# Stepwise substitutions in a minibinder against an RNA polymerase sigma factor

The target was an RNA polymerase sigma factor from Chloroflexota, or possibly one domain of it.

Target sequence: MVTCSAQETIAISHPEGEMPINELSQEQPELEDNQDRPEQIEQELLVMRALQGDQKAFSEIVDLYSTLMLRTASMIVGDRDIAEDVVQDALIQAWHHLGDLRKAGALRPWLMRIVVNQCISFKRRLARTTAFMRQALSEQETDLIAQAADDHKGRMERDWDLARAIESLPIKQRVVIVLHYYNSMTLPEMAQALNTSENTLKKRIQAALTNLRRMLRTSSEEEGMMNTSFATLLPSVAY

Starting binder sequence: PNLDDVDLAGMTREELREYLRQKLDEKSDEVYASIQRIPDKFQKLLLANGDDFDIDEMAEILKKVQ

Structure prediction before any mutation:
Amino acid sequence: MVTCSAQETIAISHPEGEMPINELSQEQPELEDNQDRPEQIEQELLVMRALQGDQKAFSEIVDLYSTLMLRTASMIVGDRDIAEDVVQDALIQAWHHLGDLRKAGALRPWLMRIVVNQCISFKRRLARTTAFMRQALSEQETDLIAQAADDHKGRMERDWDLARAIESLPIKQRVVIVLHYYNSMTLPEMAQALNTSENTLKKRIQAALTNLRRMLRTSSEEEGMMNTSFATLLPSVAY
Amino acid sequence: PNLDDVDLAGMTREELREYLRQKLDEKSDEVYASIQRIPDKFQKLLLANGDDFDIDEMAEILKKVQ
Repeated sequence: MVTCSAQETIAISHPEGEMPINELSQEQPELEDNQDRPEQIEQELLVMRALQGDQKAFSEIVDLYSTLMLRTASMIVGDRDIAEDVVQDALIQAWHHLGDLRKAGALRPWLMRIVVNQCISFKRRLARTTAFMRQALSEQETDLIAQAADDHKGRMERDWDLARAIESLPIKQRVVIVLHYYNSMTLPEMAQALNTSENTLKKRIQAALTNLRRMLRTSSEEEGMMNTSFATLLPSVAY
Repeated sequence: PNLDDVDLAGMTREELREYLRQKLDEKSDEVYASIQRIPDKFQKLLLANGDDFDIDEMAEILKKVQ
């Protein structure tokens, strides 16, 4: 019942293009009821030390969560150097906005919200830049790009492994696959991190799994065509 | 700089980024190795099961692989 003072609107009305951080601090549902678990108590003490400016406490937060954040960013953005930049930006945001965290026990979903928002912001900027460049290209340049894409398709046929299938998902589907299956986040934790209902997340995950199955079965059928027997499955290219 | 002795409160944004870059570099190779440990089991579960398979049950199985 008693909130830690909803912050006087520490209203981190952040620059446009990034999700406002203040949304992270106001609506953090309870993750667990086990207030007496040692790890949760240790996490709470760590956050309190960092809020008091203890530099070692923030360094410990980085040590505890940077692997998880970097794995998340790497799988969402698909480029190792960009993922490091995204996580750096997320940790800088966390350092400056740690006071917005209403429950110290929600540190993990709070950090994941920040890094996911940074990933989505990056992908949106990339999509706008790519669309602008394509619109600015001449007809001849557009034809050359289409020819290069055809050559690239031939080389892309080689490996529809799971990693490439995940990279091919729409960004919001990719996020939920990464958080749920690679980072072992529960639906309640994800709902908090993504500010999205559990029912919406369930549907998004199921849609993502359906897309992954279709991509993987297409690759399996292409391999099987070299071995001739295809009575068991008709390809259904979706997406 | 020596990352263990850094005074974060006095850093510019660019100095903080370089501090964090170095910390993340220490973890980067292991992160990418960890990404590779789940896919074989995950792919098998996807191909063996249809859309009715419980999404949380799949996650629990994959958690045990880690």

All structures and changes in binding described here were predicted computationally, and none was confirmed by measurement.

## L8I and Q43K

The L8I/Q43K mutant was predicted to bind about as well as the starting design, which remained the reference, meaning the best design so far. In the binder's opening loop, Leu8 had rested against target Gln55 and Phe58. Ile8 exchanged Phe58 for target Trp95 and added a backbone hydrogen bond to Gln55, apparently an even trade. Binder Lys43 lay against target Leu216 just as the glutamine had.

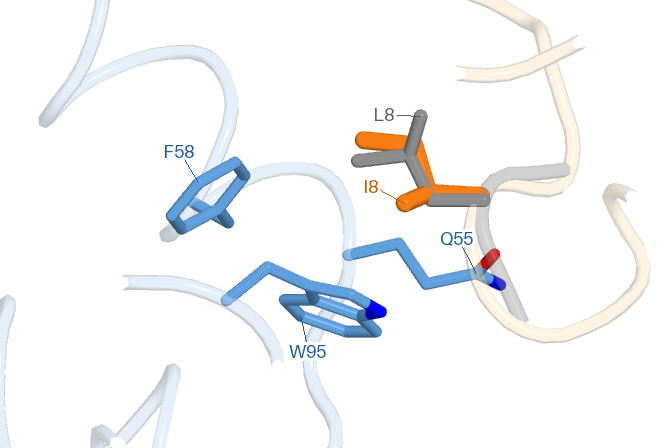
L8I beside target Gln55, Phe58 and Trp95, with the old side chain in gray, the new one in orange and target residues in blue. Dashes in these pictures mark polar contacts in a single prediction; the text counts only contacts that most of the models share.

## L8P and F42W

With L8P and F42W, the modelled interaction was severely undermined. Phe42, on the binder's first helix, had nestled among target Leu162, Ile177, Tyr181, Tyr182 and Leu209. Tryptophan reached target Leu212 but lost Tyr182, while binder Pro8 left target Gln55 and Phe58 for Trp95. The larger ring may have fitted poorly, or proline may have constrained the loop. Neither substitution was kept.

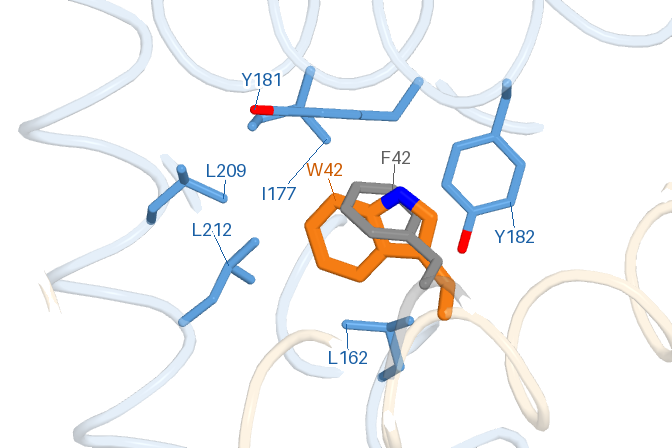
F42W among target Leu162, Ile177, Tyr181, Tyr182, Leu209 and Leu212.

## S28T and L46A

S28T and L46A left the design a far weaker predicted binder. Leu46, near the end of the binder's first helix, had fitted against target Leu209, Leu212, Arg213 and Leu216, with a backbone hydrogen bond to Arg213. Alanine made no lasting contact, and the binder shifted on the target. Binder Thr28 kept serine's hydrogen bond to target Glu84 but lost the one to Arg80. Lost hydrophobic burial at position 46 seemed the likelier cause, although it was not tested alone.

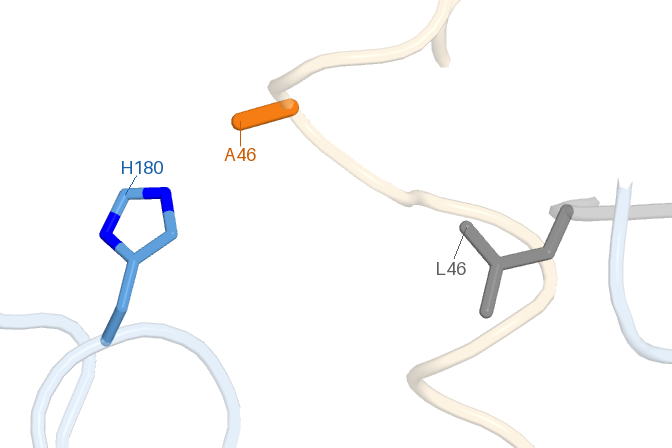
L46A near target His180, with the old binder overlaid on the new pose.

## R13Y and V31A

Had R13Y and V31A been adopted, the target would have been held about equally tightly, according to the prediction. On the binder's first helix, Tyr13 kept arginine's contact with target Ile92 and hydrogen-bonded to Asp89. Binder Ala31 still touched target Thr67 and Leu70 but, unlike valine, fell short of Arg71. Gains and losses may have cancelled, and the reference stood.

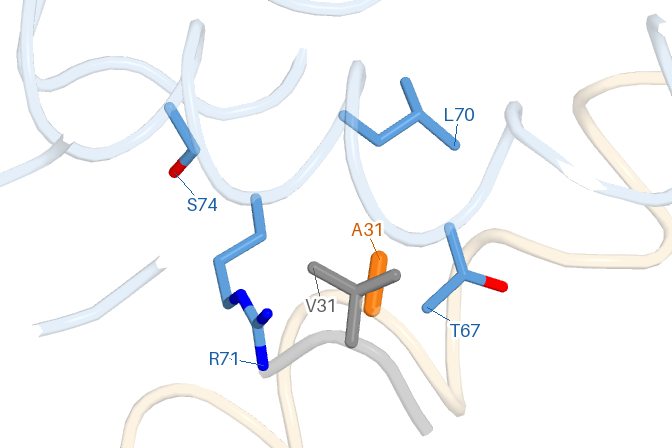
V31A beside target Thr67, Leu70, Arg71 and Ser74.

## D51N and D56F

The D51N/D56F mutant behaved as a compromised binder in the model. Asp51, in the loop between the binder's helices, had formed a salt bridge with target Arg213 and a hydrogen bond with Thr210. Neutral asparagine merely leaned on Arg213. On the second helix, Phe56 replaced a hydrogen bond to target His180 with a nonpolar contact to Leu187. Either loss of polar pairing could explain the decline.

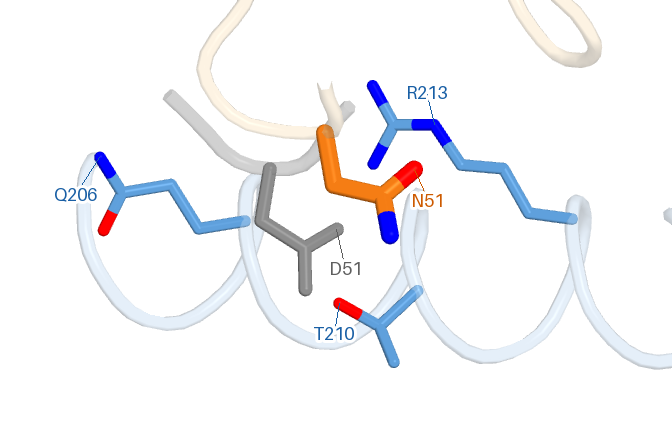
D51N beside target Gln206, Thr210 and Arg213.

## S34N and L46Q

The sequence containing S34N and L46Q was predicted to bind much more loosely. Binder Asn34 lost serine's hydrogen bond to target Arg71, binder Gln46 disengaged from the target's leucine cluster, and the binder changed position. Glutamine is close to leucine in size, but its amide is costly to bury without partners, suggesting that bulk alone was not enough at position 46.

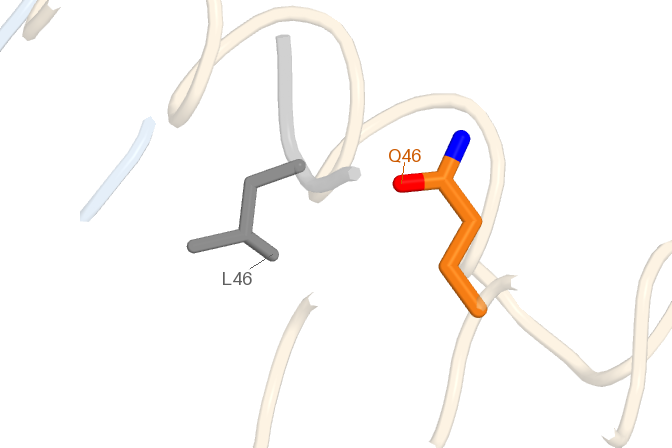
L46Q, with the old binder overlaid on the new pose.

## L46N and L62V

Set against the reference, the L46N/L62V mutant was computed to bind far more weakly. Polar Asn46 held none of leucine's contacts around target Arg213, and the binder again moved. On its second helix, Val62 lost the contact that leucine had made with target Tyr181. Both substitutions removed hydrophobic packing, so both may have contributed.

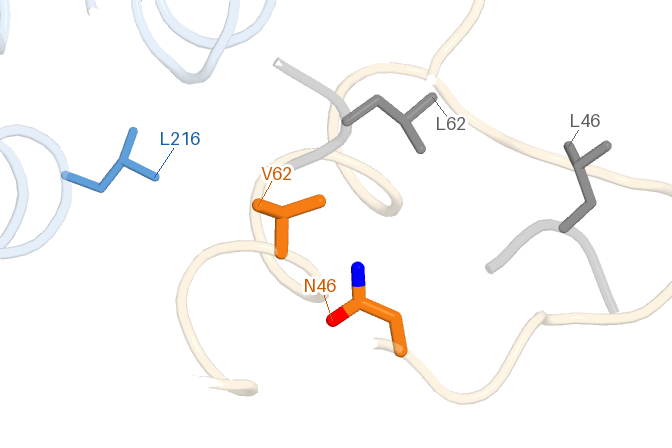
L46N and L62V with target Leu216, the old binder overlaid on the new pose.

## L20F and V31A

Owing to L20F and V31A, the predicted interaction was reinforced, and this mutant became the reference. Leu20, on the binder's first helix, had touched target Val62, Gln88, Leu91 and Ile92. Phenylalanine kept Leu91 and Ile92 and exchanged the others for target Phe58, bringing aromatic rings together. Binder Ala31 again gave up target Arg71, and a potentially repulsive approach between binder Asp25 and target Glu84 disappeared.

Because V31A had earlier appeared in a neutral mutant, L20F was the more plausible source of the gain, though it was never isolated. Both substitutions were carried forward.

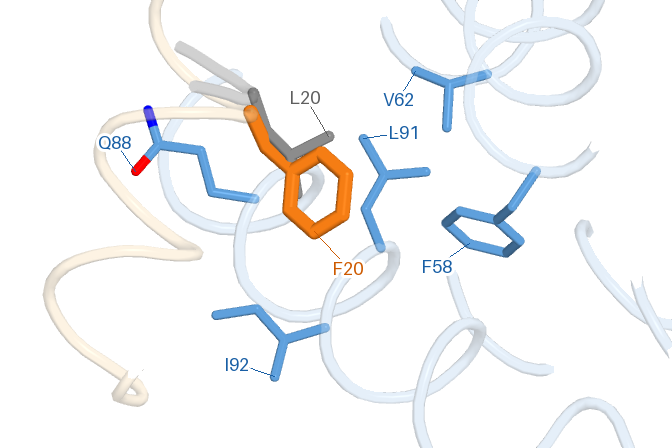
L20F among target Phe58, Val62, Gln88, Leu91 and Ile92.

## D4N and A59V

D4N and A59V made the design a weaker predicted binder than the new reference. In the opening loop, Asp4 had only grazed target Lys56, whereas Asn4 hydrogen-bonded to target Ser59. On the second helix, Val59 kept alanine's contacts with target His180 and Tyr181, but binder Met58 lost target Leu209 and binder Leu46 lost target Leu216. The branched valine may have wedged apart surfaces that alanine allowed to meet.

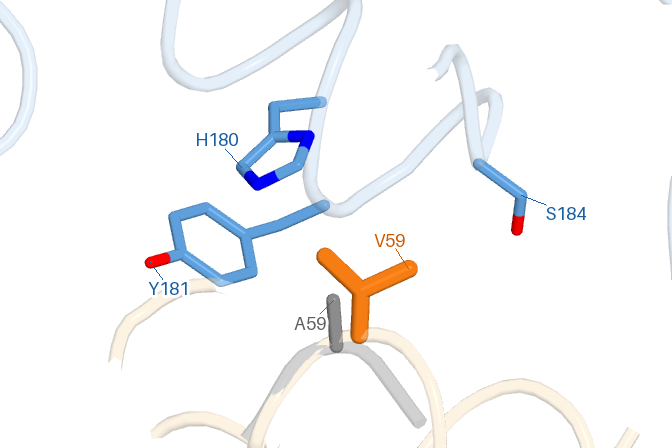
A59V beside target His180, Tyr181 and Ser184.

## F20V and I38W

With F20V and I38W in place, the target was expected to be held far more weakly. Binder Val20 touched target Gln88 and Leu91 but no longer reached Phe58 or Ile92, probably leaving that hydrophobic patch underfilled. Farther along the helix, Trp38 added target Tyr181 to isoleucine's contact with Tyr182. This did not rescue the mutant, and the bulky ring may have carried its own cost.

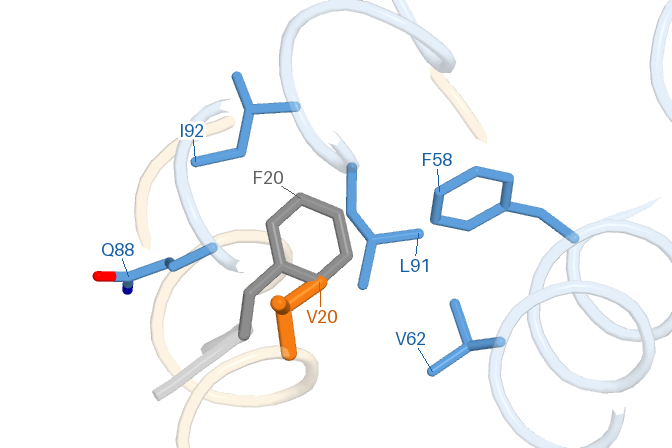
F20V among target Phe58, Val62, Gln88, Leu91 and Ile92.

## D29E and A31L

The D29E/A31L mutant behaved as a poorer binder in the prediction. Neither acid at binder position 29 engaged the target consistently. Binder Leu31 kept target Leu70 and traded Thr67 for Arg71, while on either side of it binder Lys27 and Ile35 lost target Ser66 and Met75, respectively. Since both valine and alanine had been tolerated, leucine may have been large enough to prop the helix away.

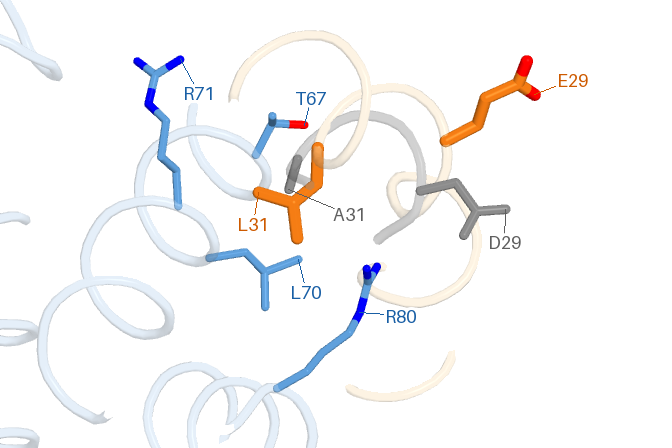
A31L and D29E with target Thr67, Leu70, Arg71 and Arg80.

## A9L and K63E

The sequence containing A9L and K63E bound with essentially unchanged predicted tightness and was not adopted. In the opening loop, Leu9 retained the backbone hydrogen bond to target Gln55 and added packing against Gln55 and Trp95. On the second helix, Glu63 touched target Ser184 as lysine had, suggesting that this contact did not depend on charge. The extra packing brought no evident net benefit.

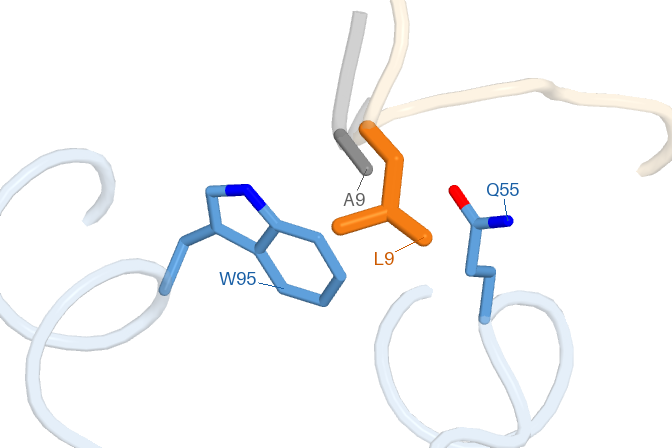
A9L beside target Gln55 and Trp95.

## Y19D and F42R

Compared with the reference, the Y19D/F42R mutant was predicted to bind far more weakly. It could not be placed reliably on the target, so its contacts were unknown. Binder Tyr19 had hydrogen-bonded to target Ser59, and binder Phe42 had occupied the hydrophobic pocket around target Ile177 and Tyr181. Burying arginine's charge there would probably be costly, although the short, acidic Asp19 may also have mattered.

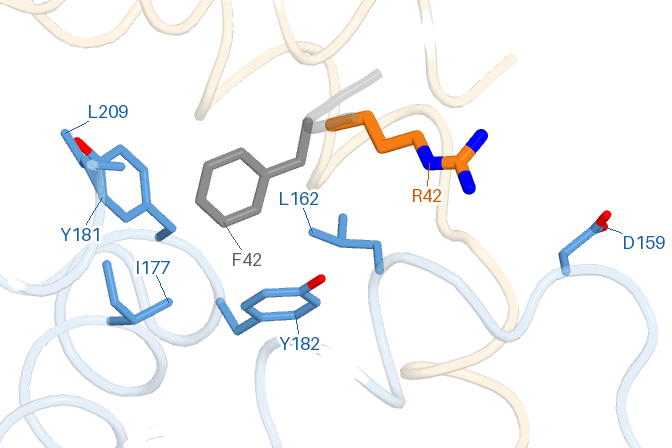
F42R with target Asp159, Leu162, Ile177, Tyr181, Tyr182 and Leu209.

## L46K and D51L

As a result of L46K and D51L, the computed interaction was badly undermined. Neither new residue stayed in touch with the target, and the binder settled differently. Lysine brought a charge to the position that had faced the target's leucine cluster, while leucine could not reproduce aspartate's bonds to target Thr210 and Arg213. Each site appeared to have received chemistry opposite to what suited it.

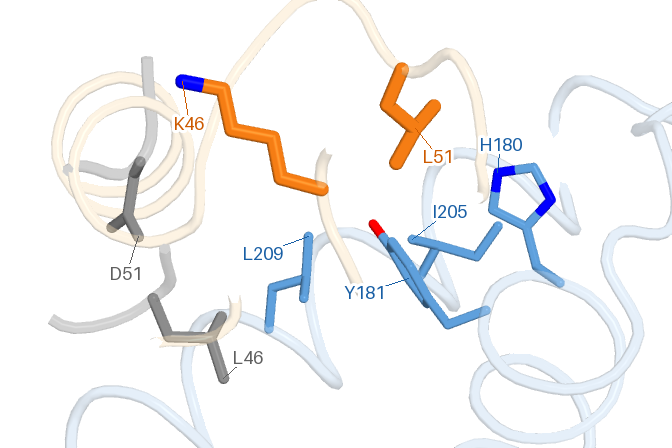
L46K and D51L with target His180, Tyr181, Ile205 and Leu209, the old binder overlaid on the new pose.

## R21H and Q66G

R21H and Q66G left the design a weaker binder in the model. On the first helix, His21 hydrogen-bonded to target Gln88, where arginine had simply rested. At the binder's C-terminus, Gly66 had no side chain to maintain glutamine's hydrogen bond to the backbone of target Tyr182. That loss, or glycine's flexibility, might have been responsible, but the contacts gave no clear answer.

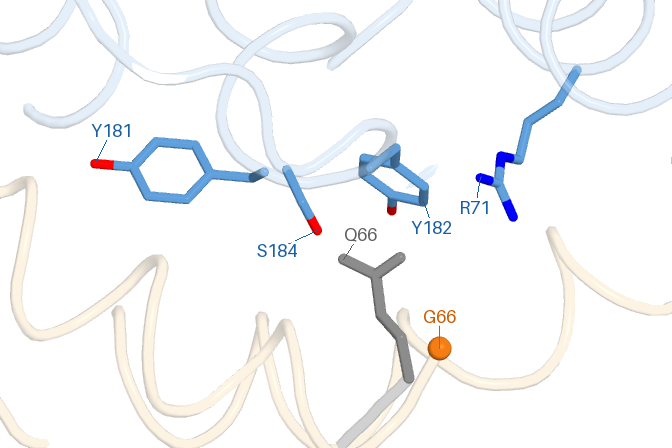
Q66G with target Arg71, Tyr181, Tyr182 and Ser184.

## E30D and L62V

Had E30D and L62V been adopted, the predicted hold on the target would have been weaker. Binder position 30 only brushed target Thr67, whichever acid it carried. Binder Val62 scarcely reached target Tyr181, against which leucine had sat. Valine had fallen short here before, which suggested that the second helix needed leucine's length to meet this ring.

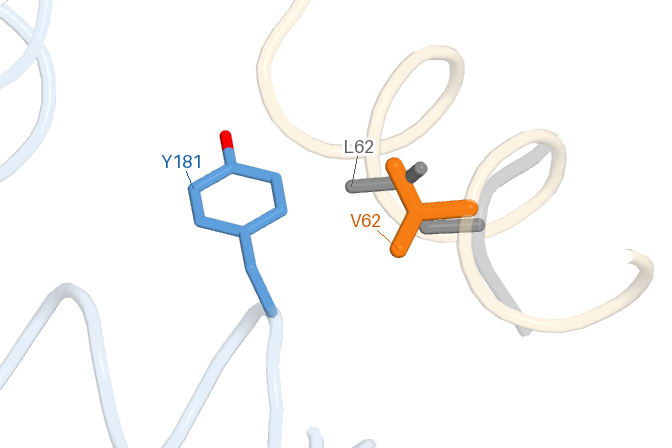
L62V beside target Tyr181.

## V6P and K27H

The V6P/K27H mutant behaved as an improved binder in the prediction and became the reference. Binder Val6 had hardly met target Gln55, whereas Pro6 lay against both Gln55 and Ser59. Nearby, binder Leu3 gained a backbone hydrogen bond to target Ser59 and binder Leu8 regained target Phe58, so proline may have steadied the loop in a useful shape.

On the first helix, His27 kept lysine's contacts with target Asp63 and Ser66 and added a hydrogen bond to Asp63. Either substitution could have driven the gain, which came despite binder Asp4 approaching the like-charged Asp63.

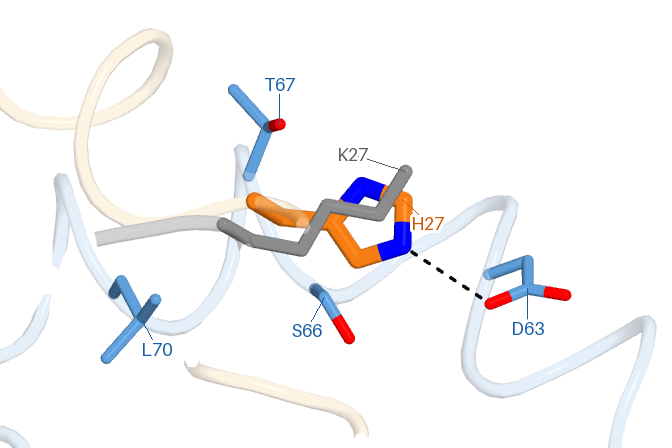
K27H beside target Asp63, Ser66, Thr67 and Leu70.

## V6P, L20F, K27H and V31A together

The best design overall carried V6P, L20F, K27H and V31A. It was predicted to bind better than the starting design, with a confidently modelled interface.

Final binder sequence: PNLDDPDLAGMTREELREYFRQKLDEHSDEAYASIQRIPDKFQKLLLANGDDFDIDEMAEILKKVQ

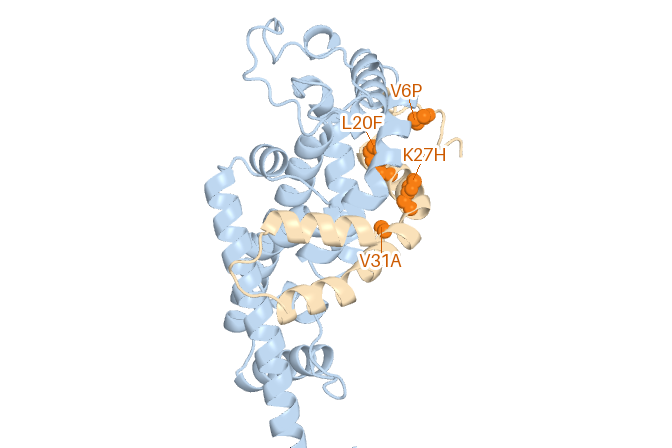
The whole final complex, with the target in pale blue, the binder in pale orange and the side chains that differ from the start as orange spheres.

## What this target wants from a binder

The predictions favored hydrophobic anchors along the binder's first helix: Phe20 against target Phe58, Leu91 and Ile92; Phe42 in the pocket around target Ile177 and Tyr181; and Leu46 against target Leu209, Leu212 and Leu216. Around these, they favored Asp51 paired with target Arg213, Asp56 bonded to target His180, and Leu62 reaching target Tyr181. Small side chains suited binder positions 31 and 59, and Pro6 with His27 suited the target surface from Gln55 to Ser66.

The predictions argued against small, polar or charged residues at binder position 46, tryptophan or arginine at 42, valine at 20, 59 or 62, leucine at 31, and removal of the charge at 51. Because substitutions came in pairs, these preferences remained inferences, best supported at position 46, where every replacement accompanied a displaced binder and a large predicted loss.